A phenylalanine on a strand, next to a helix bearing leucines and an aspartate, is the landmark of this site on an acylphosphatase from Bacteroidota. The binder is a nanobody (VHH) of 119 residues.

Target sequence: MTKHYNITVKGIVQGVWYRKNTQDKARELEIKGFVKNLPNGDVYLEAEGNEQQLKLLLDWCAIGPEHARVEHVSFEEADLKSFRHFEIER

Starting nanobody: EVQLVESGGGLVQAGGSLRLSCAASGFTFSNYDMYWYRQAPGKQRVVVASISSSGDTYYSNSVKGRFTISRDNAKNTVYLQMNSLKPEDTAVYYCARLDYGGGVISGHWGQGTQVTVSS

Here is the predicted structure of the unmutated complex.
């Protein structure tokens, strides 16, 4: 069953290739959605996949790429938007 | 207190096999998804395999077809059978229970077991 998570990542997470690495991981997991930087310094993503795929993405988000310092990851289930790909957005 | 204790690591020649075990205590084991992660020297910790409370499995692309995760709920134990081992499988292997309650992620990790694969 496909689910939709809205995910917020707080910490030192911009300017460290977070979005590109998130896109790569999401595509590996066959997850659709997008990732973007927020003006407040957070990284925000929306992701659609089955519960196991989404949990794996969340776990990755909590680790992040080599130079990130992830302080907090939160998520909330929301209605499907039926994304076709996983893209970096502005 | 949640405890996860890995065992079964060691030195093995390429092409060989190892079986890792993770003994769990301090929680209702059968209710939780369980994970194997690994961390190679100088690299980030990455997922290897997972098994849900209902028995659904997931494998990273680098280990599909070679590794098998399983669980024995009567023994509160999760296993990782590693076949056709390669030098790039050399890492510390960690057992984990990850929790997603309340819209946040938290984790309990074992101390890890070293796997070294020689050519």

Every structure and binding effect described here is computed, not measured. Numbering runs sequentially along each chain and follows no antibody scheme.

In the starting model, the nanobody's CDR3 spans the target's helix and strand: Y100 lies against target K55, L58, D59 and F75, and I105 against target L58 and V73. In CDR2, Y58 rests on target L29, Q52 and L56, while framework Q44 hydrogen bonds to the backbone of the target's G64 to E66 loop. Each variant is made from, and compared with, the best design so far, called the parent.

Problem: Is the I105V variant predicted to be an improvement on the starting design?

Solution: Yes, an improvement. The smaller CDR3 side chain keeps its contacts with target L58 and V73 and adds F75, and its backbone now hydrogen bonds to that of V73. Losing one carbon may let the loop settle closer to the strand. Elsewhere, binder Y37 gains contact with target I63, and binder S50 loses its hydrogen bond to target Q52. I105V is carried forward.

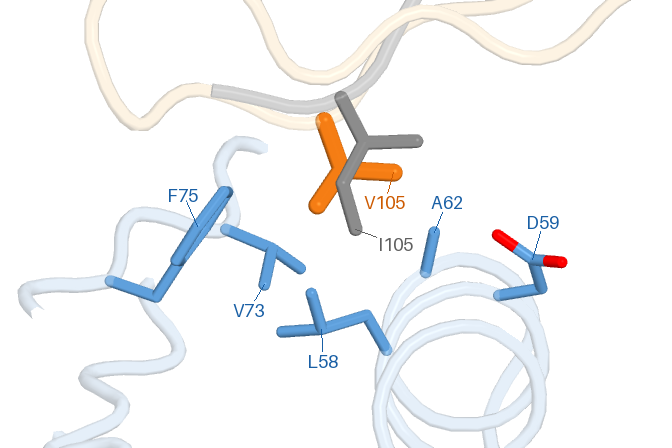
I105V beside target L58, D59, A62, V73 and F75, with the old side chain gray, the new one orange and target residues blue. Throughout, dashed lines are the polar contacts of just the one model drawn; the text goes by what most predictions agree on, which may be fewer bonds.

Problem: Suppose S52T is introduced into the binder. What happens to its binding?

Solution: Little change is predicted. This CDR2 serine has no consistent contact with the target, and threonine only grazes target Q52. Binder Q44 also loses its hydrogen bond to the backbone of target E66. The parent stays.

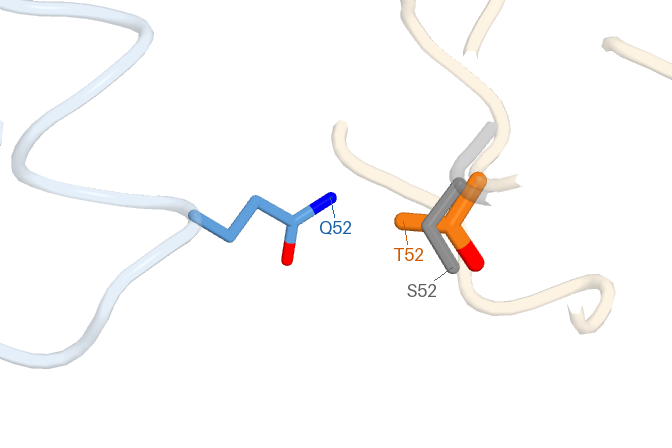
Binder mutation S52T near target Q52.

Problem: A quick check on V105L: gain, loss, or wash?

Solution: A large predicted loss. Valine sits against target L58, V73 and F75, but with leucine the nanobody cannot be placed reliably. Leucine branches farther from the backbone and favors strands less, so shape may matter here as well as hydrophobicity.

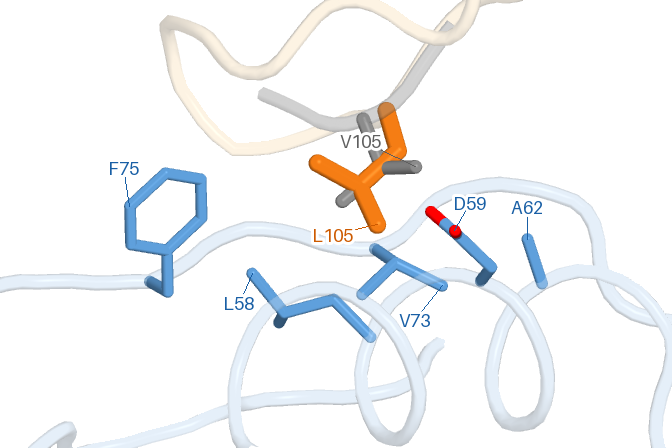
V105L laid onto the parent's pose, with target L58, V73 and F75.

Problem: Does Y58L improve or worsen binding to the target?

Solution: It greatly worsens predicted binding. The CDR2 tyrosine lies across target L29 and L56, whereas leucine touches Q52 and L56 and gives up L29. A broad ring probably bridges the two target leucines in a way that a shorter side chain cannot.

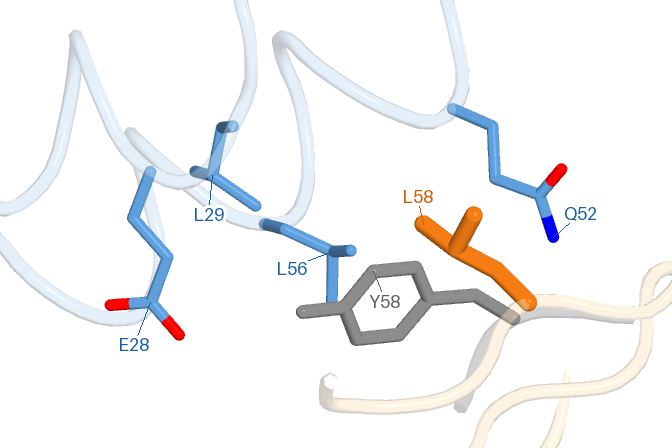
Binder mutation Y58L among target E28, L29, Q52 and L56.

Problem: If we make Y58R, do we lose affinity?

Solution: Yes, predicted affinity falls sharply. No dependable arrangement of the complex emerges, so the arginine's contacts are unknown. A flexible, charged side chain is plausibly a poor substitute for a ring on target L29 and L56, even with the acidic E28 nearby.

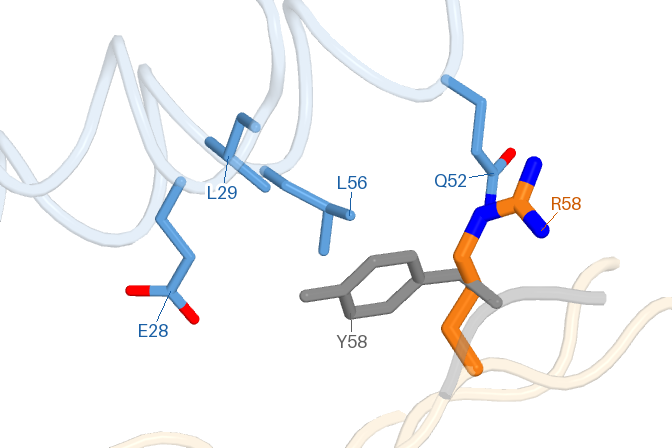
Y58R with target E28, L29, Q52 and L56.

Problem: Is T57Q+G103D predicted to improve on the parent?

Solution: No, it is a long step backward. In the parent, the backbone of CDR2 T57 hydrogen bonds to target Q52, and that of CDR3 G103 pairs with the backbone of target F75. The variant's placement is uncertain. Aspartate may disturb that close pairing, but the effects of the two mutations cannot be separated.

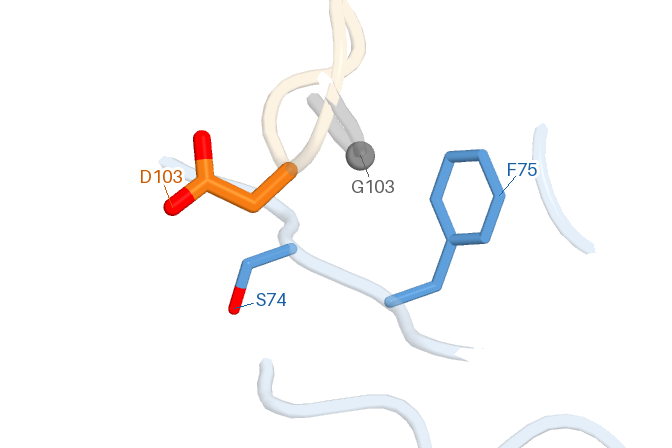
G103D next to target S74 and F75.

Problem: Suppose G103L is introduced by itself. How does binding respond?

Solution: It is expected to weaken greatly, and the model finds no convincing fit. This time the loss belongs to binder position 103 alone. Glycine has no side chain and unusual backbone freedom, either of which may be what permits its hydrogen bond with target F75.

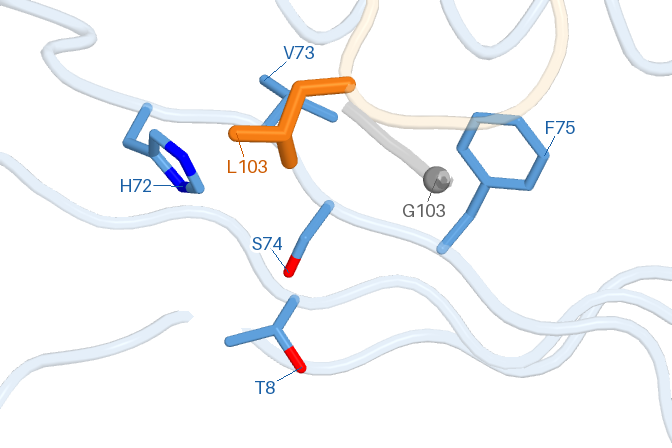
G103L laid onto the parent's pose, with target T8, H72, V73, S74 and F75.

Problem: Is Y58H+V105A a gain, a loss, or a wash?

Solution: A heavy predicted loss, with no trustworthy structure to inspect. Histidine offers target L29 and L56 a smaller, more polar ring, and alanine offers target L58, V73 and F75 less surface than valine. Either mutation, or both, could be responsible.

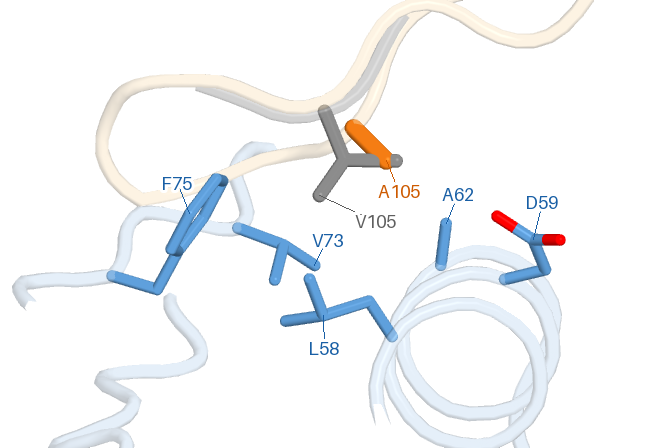
V105A laid onto the parent's pose, near target L58, V73 and F75.

Problem: Can you tell whether Y100K improves or worsens binding?

Solution: It is predicted to worsen it severely. This CDR3 tyrosine nestles among target K55, L58, D59 and F75 and hydrogen bonds to D59, while the lysine variant has no well-defined position. Lysine could in principle pair with D59, but it lacks the ring and would bring a positive charge near target K55.

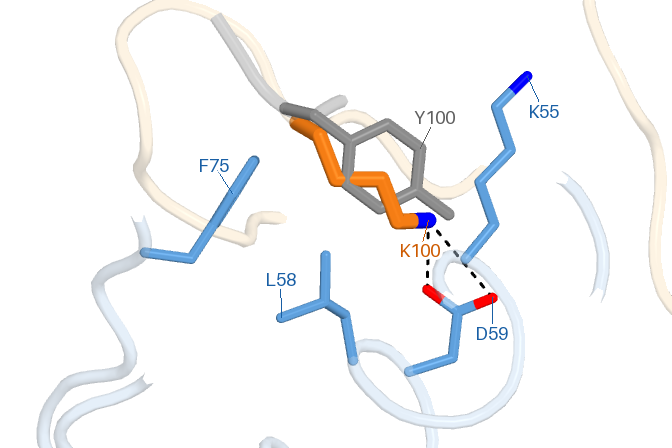
Y100K with target K55, L58, D59 and F75.

Problem: If we make T57S+Y58T, does affinity suffer?

Solution: Yes, computed affinity drops steeply. Binder S57 loses the backbone hydrogen bond to target Q52, and binder T58 touches only Q52, leaving target L29 and L56. Farther off, binder Q44 loses its hydrogen bonds to target P65 and E66 and its packing against E66. The result fits a need for a ring at binder position 58, though neither mutation is isolated.

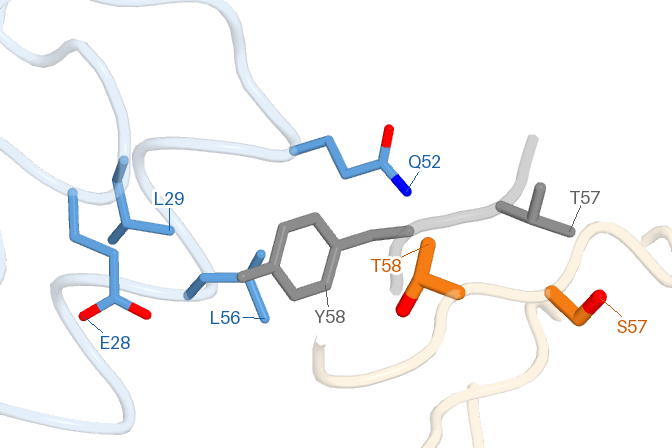
T57S+Y58T facing target E28, L29, Q52 and L56.

Problem: Is the Y100W variant predicted to outdo the parent?

Solution: No, it falls far behind, and its place on the target is unresolved. Tryptophan is aromatic too, but it is bulkier and has no hydroxyl to offer target D59. Taken with Y100K, this suggests that the spot suits tyrosine's particular combination of size and hydrogen bonding.

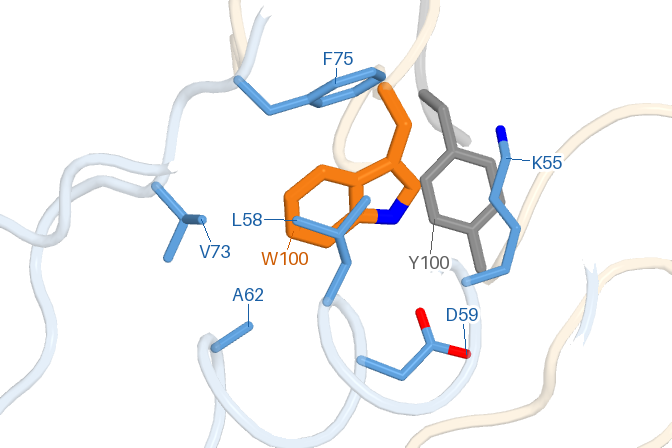
Y100W among target K55, L58, D59, A62, V73 and F75.

Problem: Suppose the binder receives L98K+V105E. What becomes of its binding?

Solution: It is predicted to weaken drastically. In the parent, CDR3 L98 leans on target D59 and V105 occupies a nonpolar patch; the variant yields no reliable contacts. Burying a glutamate against target L58, V73 and F75 would probably be costly, although the lysine may share the blame.

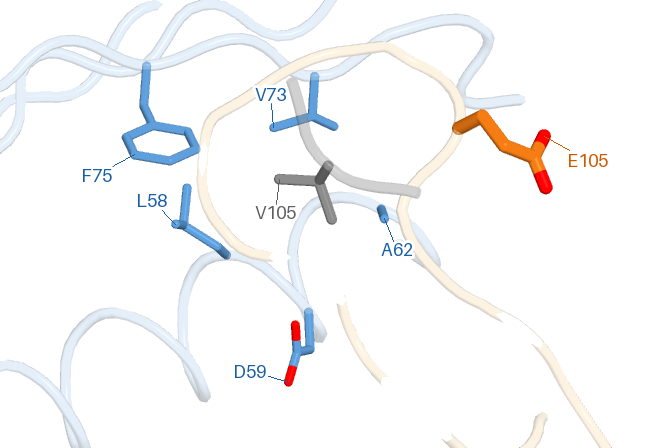
V105E laid onto the parent's pose, with target L58, D59, V73 and F75.

Problem: A quick check on Y58F+V104K: gain, loss, or wash?

Solution: A predicted loss. Phenylalanine still covers target L29 and L56, and lysine in CDR3 still meets target H72, as valine does. The contacts therefore do not explain the decline, which could come from the missing hydroxyl, the new lysine or both. The parent still carries only I105V.

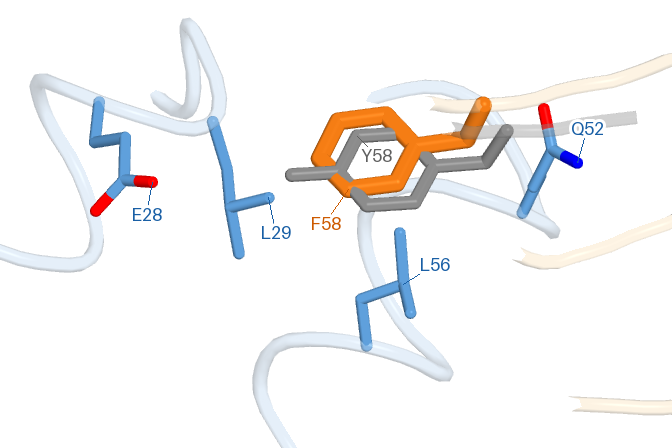
Y58F with target E28, L29, Q52 and L56.

Problem: Does L98W improve or worsen binding to the target?

Solution: It greatly improves predicted binding. Leucine reaches only target D59, whereas tryptophan extends along the helix to A62 and I63 as well. Its broad ring likely buries nonpolar surface that leucine cannot cover. Binder Y100 stops packing against target D59 but keeps its hydrogen bond there. L98W joins I105V in the parent.

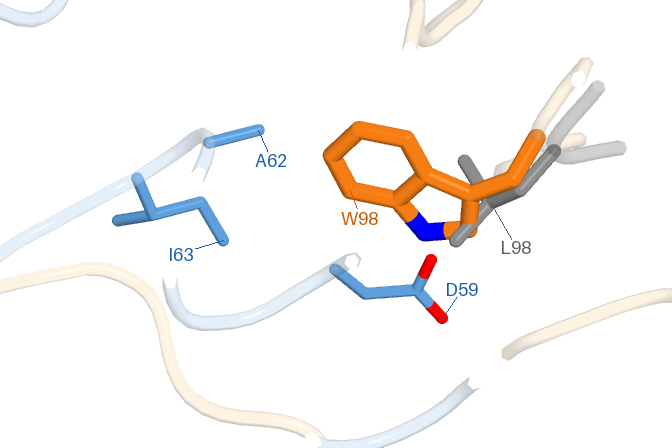
L98W alongside target D59, A62 and I63.

Problem: If we now make V105I, do we lose affinity?

Solution: Yes, modelled affinity falls. Isoleucine retains the contacts with target L58, V73 and F75 and the backbone hydrogen bond to V73, and it even adds A62. These contacts do not account for the loss, though the extra carbon may crowd the site. Valine ranks above isoleucine with either leucine or tryptophan at binder position 98, and it stays.

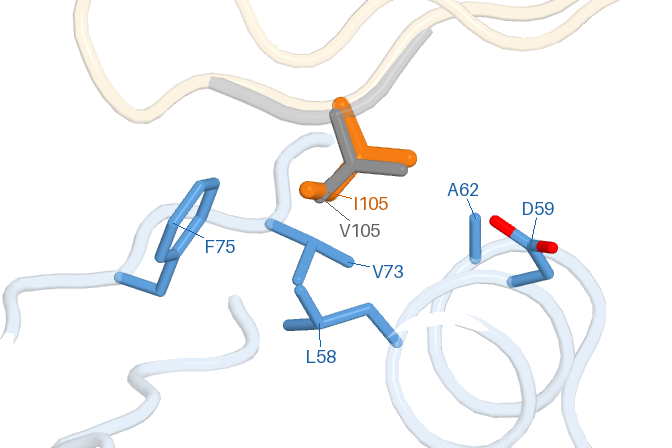
V105I among target L58, D59, A62, V73 and F75.

Problem: Is S52T+D56N predicted to be an improvement on the parent?

Solution: Yes, an improvement. In CDR2, T52 rests against target Q52 where serine makes no lasting contact, and N56 only brushes Q52, as aspartate does. Binder Y58 also gains a hydrogen bond to target E28, and removing a negative charge may ease the approach to that glutamate. S52T alone looks neutral on an earlier parent and D56N is not tested alone, so the credit goes to the pair. Both are kept.

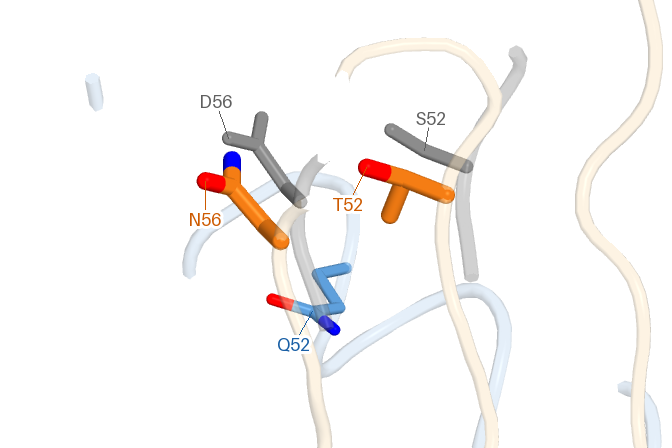
Binder mutations S52T+D56N near target Q52.

The best design overall is this variant, S52T+D56N+L98W+I105V, which ranks far above the start and has a confidently predicted interface.

Final nanobody: EVQLVESGGGLVQAGGSLRLSCAASGFTFSNYDMYWYRQAPGKQRVVVASITSSGNTYYSNSVKGRFTISRDNAKNTVYLQMNSLKPEDTAVYYCARWDYGGGVVSGHWGQGTQVTVSS

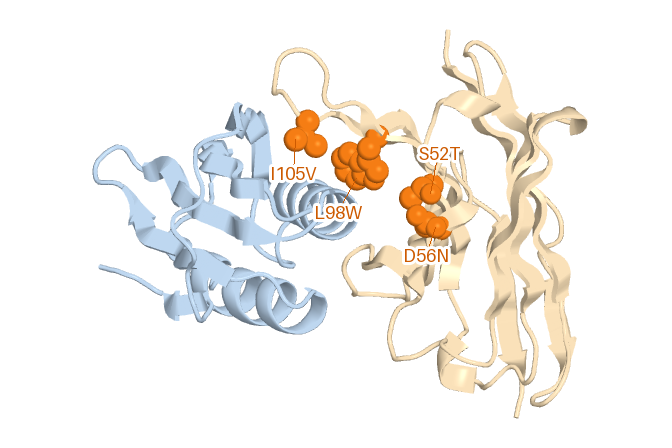
The whole final complex, with the target pale blue, the binder pale orange and the side chains that differ from the start as orange spheres.

Against this target, the predictions favor a CDR3 that covers the helix and pairs with the neighboring strand. On the helix, that means a large aromatic, W98, over target D59, A62 and I63, and a tyrosine, Y100, that hydrogen bonds to target D59 while touching K55, L58 and F75. Along the strand they favor glycine at binder position 103 and a compact, beta-branched valine at 105, whose backbones bond to target F75 and V73, with binder V104 against target H72.

In CDR2 they favor tyrosine at 58, with its ring on target L29 and L56 and a hydrogen bond to E28, together with the uncharged pair T52 and N56. Binder Y35, Y37, Q44 and W109 complete the modelled interface, though no variant tests them. The predictions argue against replacing binder Y58 or Y100, adding bulk at 103 or enlarging 105. Charges at 98, 103, 104 and 105 also look unfavorable, with the caution that each appears only alongside another mutation.